Designing a minibinder against a Nocardioides NYN domain

A tyrosine stood out on this protein's surface, its broad ring projecting from a helix beside the exposed edge of a strand rich in arginine. The protein, our target, was an NYN domain-containing protein from Nocardioides, possibly just one domain of it, and the binder was 63 residues long.

Target sequence: MKTSERIDMGRRLVLIDIENVVGGLVCSETSADAARRAIDRAIGTDCDDHVVVATCHKGYPYVAWCWPTARRLVRSGRDGADLELLGVLDEDVASRFEHVVLVSGDGIFTDAVTELGRRGVQVTVVSRRRPLSNRLRFAAARVVHLEEPRAAATSSAS

Starting binder sequence: VISPPDWFDELIEKLKSEYKSIKEDRDFTVTVPDPGNPNDLMTFHFRAKDGKVEFIKADVRPQ

This is the structural model for those sequences.
């Protein structure tokens, strides 16, 4: 008779800095939902994923519903959301997860991503094409780019 | 009915006010239901320092 398998062993850990995707404060349900859809499409969000999303206290009312089964971390101030996600990466991740998806292009994650790779964790970085830290891109096992924002359709096509 | 965008800030300030009498420097937590999703619990982390209470972070855990 097999015991209940710990779901963390076969699940992806998905860390989301939604402000990095939006390019700023999440200040409406519309922008939160657009970011949610872009992220879900890029990562192929699965019901078994272990999702953690971080944001500041001003954005939380809009972000709270984007992934209703996610752990939600709220911290304001300089790099607040990034600091919370870095804290999650320090929670014995390499012993529990073979795959991590980091939704952020911020270079602050570079050292953590490098260390996870050293410990055998496959880290996929999901980010807008720009900005994306070159240090982070080099540290990741894979990079997936978010679809172009609709606002970028105006004049920068060439 | 309170406007949705301010409810989280208002909750933070209400909790800070309830604990403003703390004079000792220490970290502490307060756990309350999420008003937007009552099945979820919100754990607020505060720091009392120099006679002031400061919001540090919150952790919201789904059921």
């Amino acid at each position: 008779m097999k015991t209940s398998e710990r779901i963390d062993m076969g699940r992806r850990l998905v860390l989301i800095d939604i402000e990095n995707v939006v390019g700023g404060l999440v200040c409406s349900e519309t922008s939160a939902d657009a970011a949610r859809r872009a992220i879900d499409r890029a990562i192929g969000t699965d019901c078994d994923d272990h999702v953690v999303v971080a944001t500041c206290h001003k954005g939380y009312p809009y972000v709270a519903w984007c992934w209703p089964t996610a752990r939600r971390l709220v911290r304001s101030g300089r790099d607040g959301a990034d600091l919370e996600l870095l804290g999650v990466l320090d929670e014995d991740v390499a012993s529990r997860f073979e795959h991590v998806v980091l939704v952020s292009g911020d270079g602050i994650f570079t050292d953590a991503v490098t260390e996870l790779g050293r410990r055998g964790v496959q880290v996929t970085v999901v980010s807008r094409r720009r900005p994306l830290s070159n240090r982070l891109r080099f540290a990741a096992a894979r990079v997936v780019h978010l679809e172009e924002p609709r606002a970028a359709a105006t004049s920068s096509a060439s | 009915v309170i406007s949705p965008p301010d409810w989280f800030d208002e909750l933070i300030e209400k909790l800070k006010s309830e604990y403003k009498s703390i004079k000792e420097d220490r970290d502490f937590t307060v756990t309350v239901p999420d008003p937007g999703n009552p099945n979820d619990l919100m754990t607020f982390h505060f720091r009392a320092k120099d006679g002031k209470v400061e919001f540090i972070k919150a952790d919201v855990r789904p059921q």

All the structures and outcomes here came from computation, with no affinity ever measured.

That tyrosine was the target's Y60, and the starting binder approached it from two sides. On the binder's first helix, W7 and F8 lay against the target's Y60 and P61, while D9 reached the target's H57 and K58. The binder's third strand ran along the target's strand, with backbone hydrogen bonds from binder A58 to target V74 and from binder V60 to target R72.

A script chose the substitutions, all of them in the binder. Each candidate was made from, and compared with, the best design up to that point, which I'll call the template.

We began with D34E/V60F, which was predicted to impair binding. In a binder loop, E34 kept the aspartate's hydrogen bond to the target's Y60 and added a salt bridge to target R72, while the binder's D40 lost its own bridge to that arginine. On the strand, F60 still paired with R72 but no longer rested on the tyrosine, which the binder's M42 now touched. Perhaps the ring fitted poorly where valine had sat, and one salt bridge had merely replaced another.

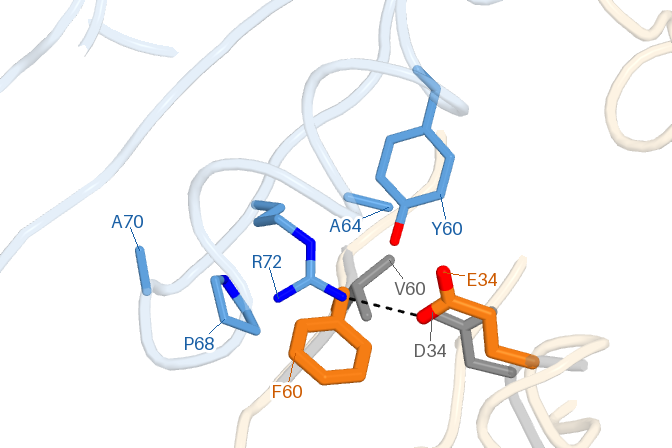
V60F and D34E near the target's Y60 and R72, with old side chains in gray, new ones in orange and target residues in blue. In every panel, a dashed line is a polar contact in that particular model; the description keeps to bonds found in a majority of the models.

F8V/V60P was expected to reduce affinity sharply. No reliable bound arrangement emerged, so we could reason only from the old contacts. The binder's F8 had spanned the target's H57, Y60, P61 and V74, a wide patch for a valine to cover. Proline has no backbone amide hydrogen, and at position 60 it could well have disrupted the pairing with target R72.

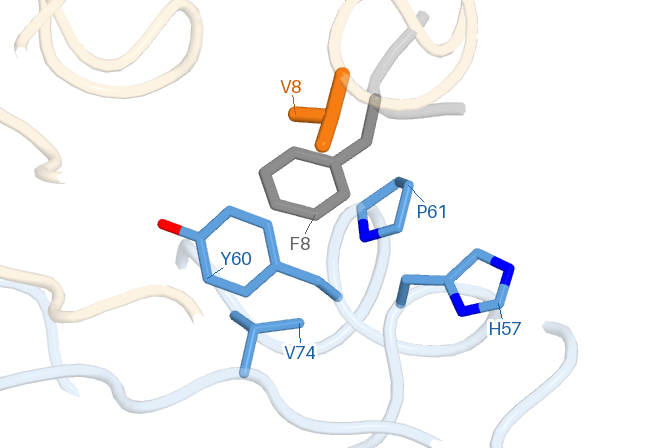
F8V laid onto the template's pose, beside the target's H57, Y60, P61 and V74.

For I12V/V60L, too, the prediction was severely impaired binding, and the model could not place the binder with confidence. The helix residue I12 had leaned on the target's H57, and valine is a carbon shorter. Leucine at 60 remained hydrophobic but moved the branch away from the backbone, which generally suits a strand less well. Either modest change might have been responsible.

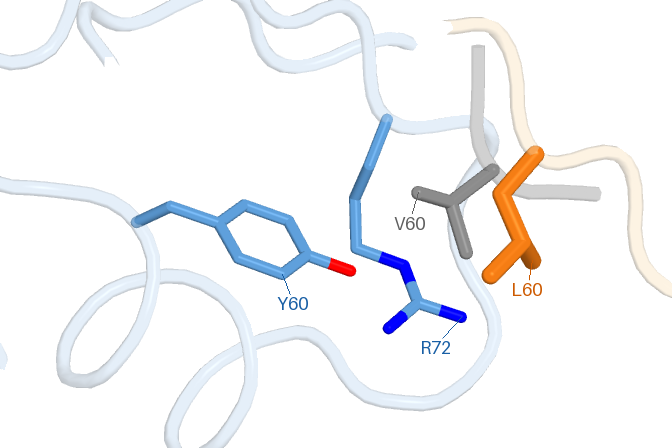
V60L with the target's Y60 and R72.

A58G/R61Q was expected to reduce affinity greatly, again without a dependable model of the complex. The binder's A58 had both hydrogen-bonded to the target's V74 and nestled against it, and glycine would remove the methyl group and loosen the backbone. The binder's R61 had sat near the target's R71, so a neutral glutamine might have eased repulsion, but no benefit showed in this pairing.

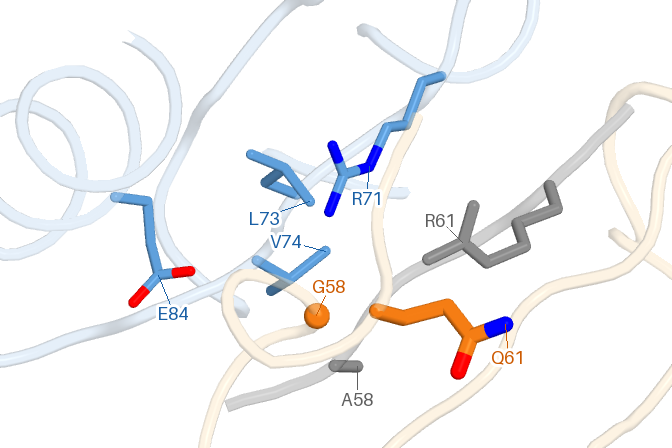
A58G and R61Q laid onto the template's pose, near the target's R71, L73, V74 and E84.

With A58N/R61Q, binding was again predicted to be badly impaired. This time there was a structure to inspect: N58 kept both interactions with the target's V74, Q61 lay against target R71, and the binder's M42 reached target Y60. Those contacts did not explain the loss. A polar amide may have been unwelcome beside valine, but both candidates that altered A58 also carried R61Q, so the blame could not be divided.

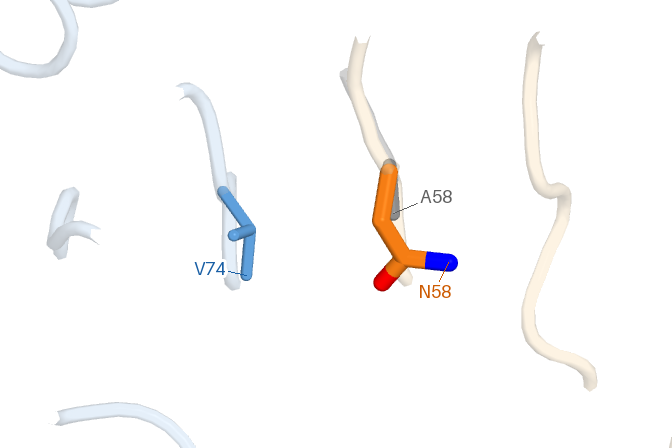
A58N next to the target's V74.

The next candidate, V60P/P62E, brought a large drop in expected affinity. Its position on the target was uncertain. Proline once more interrupted the binder's pairing strand, and glutamate put a charge where P62 had lain against T69 and A70 in a target loop. Both candidates with V60P fared very poorly, consistent with a need for regular strand backbone there.

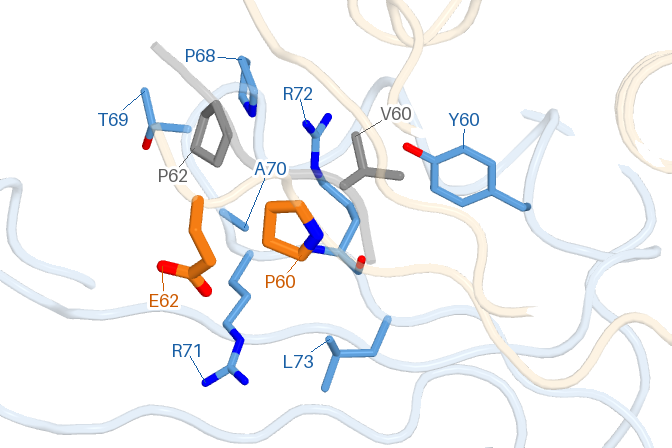
V60P and P62E along the target's P68 to L73, with its Y60 also drawn.

F8Y/D9Y was predicted to impair binding severely. No trustworthy complex was obtained. Tyrosine at 8 added a hydroxyl to a ring already surrounded by target side chains, where it may have lacked room or a partner. Tyrosine at 9 removed the carboxylate that had hydrogen-bonded to the target's H57 and formed a salt bridge with its K58.

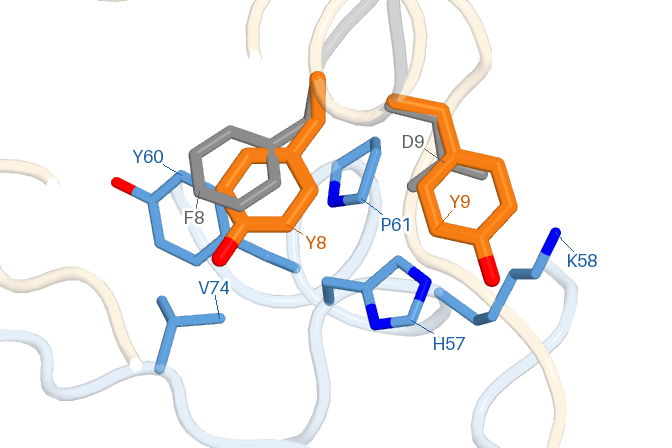
F8Y and D9Y laid onto the template's pose, facing the target's H57, K58, Y60, P61 and V74.

K57R/V60I was predicted to improve binding. The binder's R57 kept the lysine's contact with target R75 and its salt bridge to target E84, and now also lay closely against that glutamate, despite the positive charges of the target's R71 and R75 nearby. I60 preserved the valine's contacts with the target's Y60 and R72, backbone bond included. Isoleucine branches next to the backbone as valine does, unlike phenylalanine, leucine or proline, so it plausibly added bulk while keeping the strand's shape. The gain belonged to the pair, and both were carried into the new template.

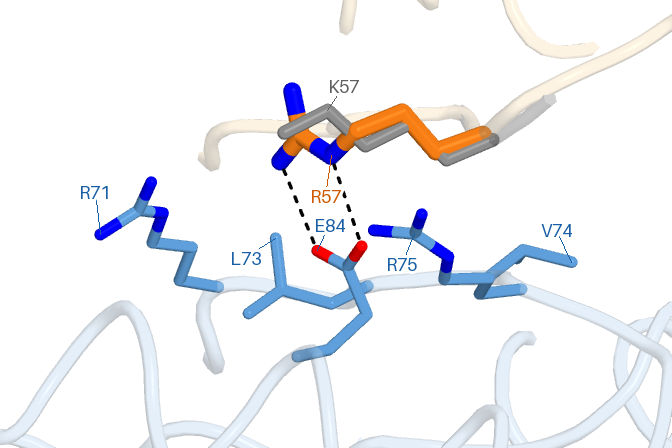
K57R among the target's R71, L73, V74, R75 and E84.

On that template, F8M/P62K was expected to reduce affinity. M8 reached the same target residues as phenylalanine, H57, Y60, P61 and V74, though with a flexible chain in place of a flat ring. The binder's P62 had been lying against the target's T69, A70 and R71, whereas K62 only grazed P68 and T69. The binder's M42 gained contact with target Y60, but that apparently did not make up for the rest.

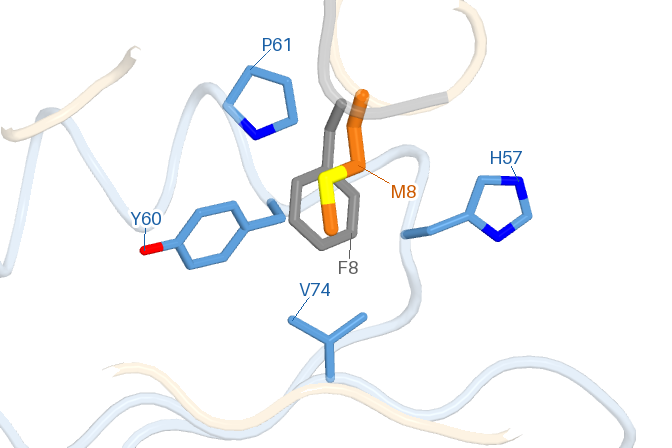
F8M against the target's H57, Y60, P61 and V74.

Binding was also predicted to be impaired by I56L/A58V. The binder's residue 56 only brushed the target before and after, and V58 retained the alanine's interactions with target V74. The losses appeared on the binder's helix, where W7 and F8 came away from the target's P61, and D9 no longer leaned on its H57. One reading was that extra bulk at 58 had nudged the helix aside.

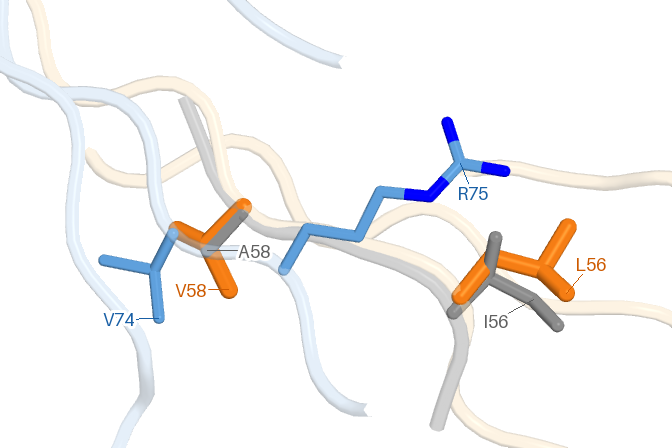
A58V and I56L beside the target's V74 and R75.

F8Q/M42F was expected to reduce affinity by a wide margin, and gave no convincing bound structure. Glutamine brought a polar amide to the largely nonpolar patch that the binder's F8 had covered. On the binder's second strand, M42 had only skimmed the target's Y60, and a rigid ring there may have crowded its neighbours. Among the replacements for F8 so far, only hydrophobic, adaptable methionine had appeared in a confidently placed binder.

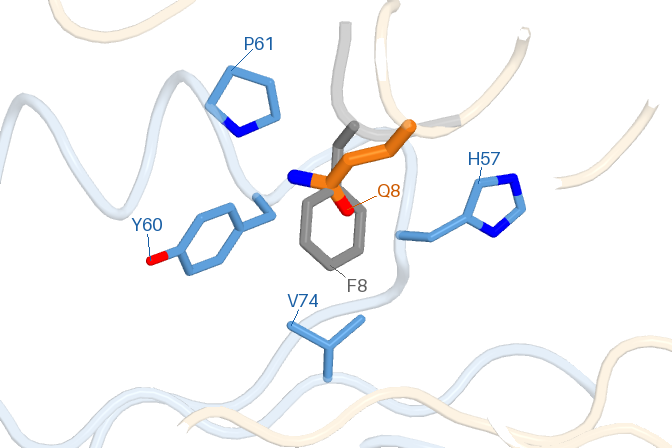
F8Q with the target's H57, Y60, P61 and V74.

Then came F55Y/P62I, predicted to impair binding. The binder's F55 had rested on the target's V74, and tyrosine exchanged that nonpolar contact for a hydrogen bond to the same residue's backbone. I62 kept target T69 but gave up A70 and R71. Elsewhere, binder F8 lost target P61, and binder D34 lost its hydrogen bond to target Y60. The new polar bond seemingly did not repay these losses.

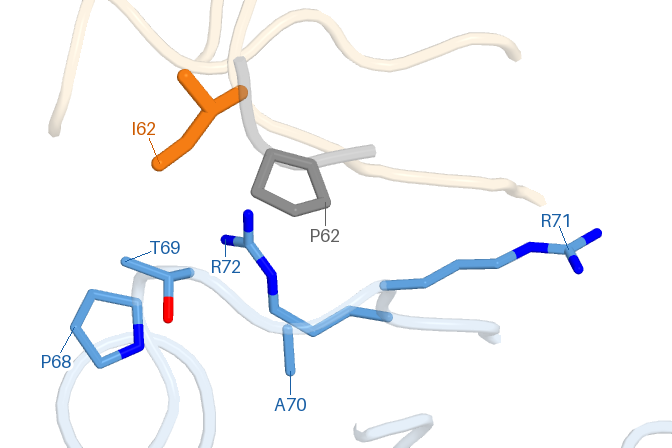
P62I beside the target's P68, T69, A70, R71 and R72.

Expected affinity was reduced with N37L/P62W as well. In the binder's loop, leucine touched the target's P68 just as asparagine had. Tryptophan at 62, for all its size, lay only against target T69, without the proline's contacts to A70 and R71. The added hydrophobic surface thus found no new partners.

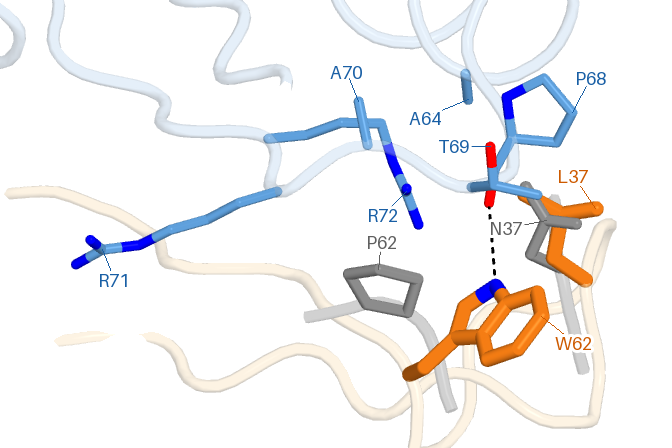
P62W and N37L near the target's A64 and P68 to R72.

D9E/P62I was expected to enhance affinity. The binder's E9 still lay against the target's H57 and kept the salt bridge to its K58, although the hydrogen bond to the histidine disappeared. I62 again touched only target T69, and binder D34 again lost its bond to target Y60, so the contacts offered no clear reason for the gain. The longer glutamate may have reached the lysine more comfortably. Since P62I had lost ground alongside F55Y, the accompanying substitution evidently mattered, but neither D9E nor P62I was tested alone. Both entered the template.

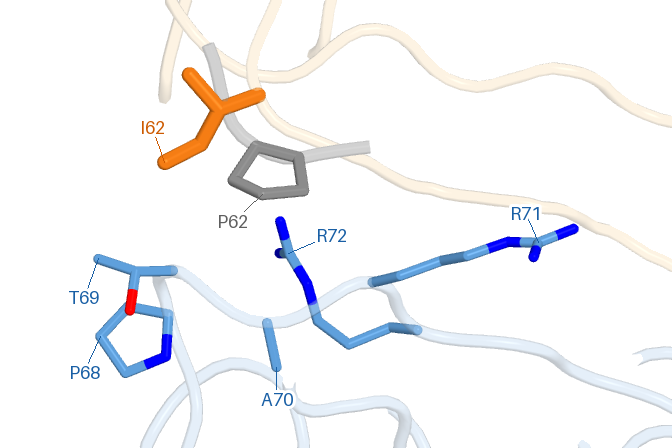
P62I with the target's P68, T69, A70, R71 and R72.

P5D/W7Y was predicted to impair binding. The binder's residue 5 made only glancing contact with the target's P61, as either proline or aspartate. W7, however, had rested on the target's Y60, and Y7 held no steady contact with the target at all. The smaller ring probably fell short, though losing proline could also have loosened the approach to the helix.

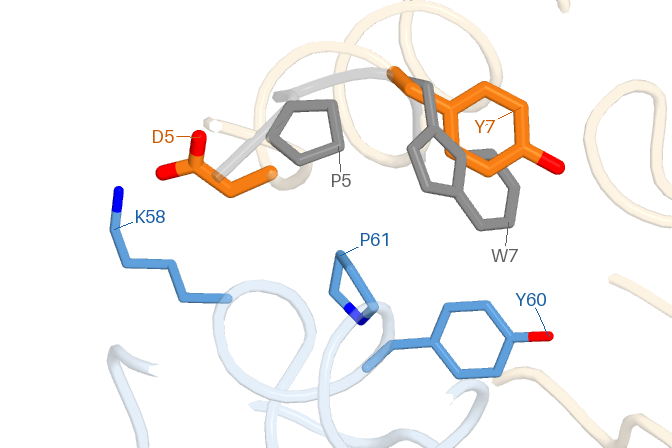
W7Y and P5D near the target's K58, Y60 and P61.

For I12R/R57A, expected affinity was reduced steeply, and the binder could not be reliably positioned. Alanine could supply neither the salt bridge from binder R57 to target E84 nor the long side chain that had lain against target R75. Meanwhile, the binder's I12, by then only lightly touching target H57, became a large charged residue, which may have disturbed the binder's own fold.

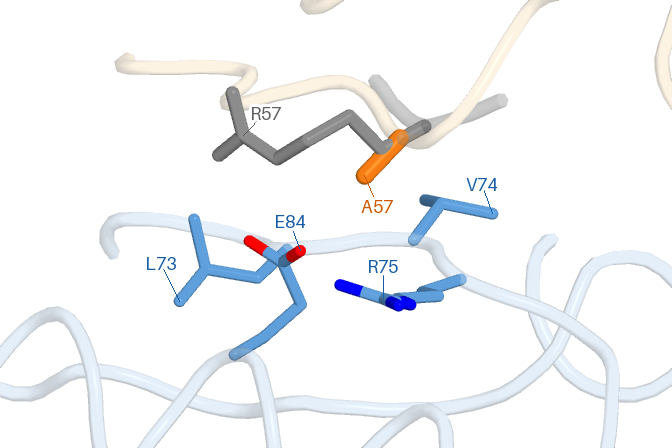
R57A beside the target's L73, V74, R75 and E84.

The best design overall therefore carried D9E/K57R/V60I/P62I. It had a confidently modelled interface and was predicted to improve binding greatly over the start.

Final binder sequence: VISPPDWFEELIEKLKSEYKSIKEDRDFTVTVPDPGNPNDLMTFHFRAKDGKVEFIRADIRIQ

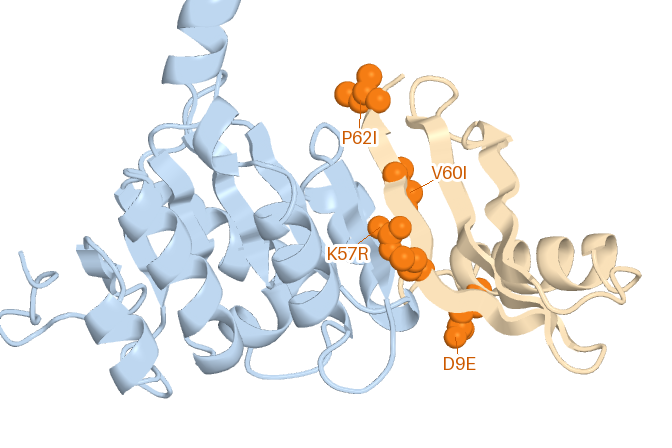
The whole final complex, with the target in pale blue, the binder in pale orange and the side chains that differ from the start as orange spheres.

So what did this target want? With the caution that substitutions always came in pairs, the predictions favored a binder strand paired to the target's R72 and V74. Along that strand they favored a small alanine at 58, a beta-branched hydrophobe such as isoleucine at 60 against target Y60, and a long positive side chain at 57 reaching target E84. The binder's acidic D40 and D59 stayed matched to the target's R72 and R71, F55 covered target V74, and isoleucine was acceptable at 62 against target T69. On the binder's helix, the predictions favored tryptophan at 7 and phenylalanine at 8 around target Y60, with an acid at 9 for target K58.

They disfavored candidates with proline, leucine or phenylalanine at binder position 60, smaller or more polar residues at 8, replacements for A58, a charge at 62, or the loss of the charges at 9 and 57. Even neutralizing the binder's R61, despite its like-charged neighbour on the target, brought no predicted gain in the combinations tried.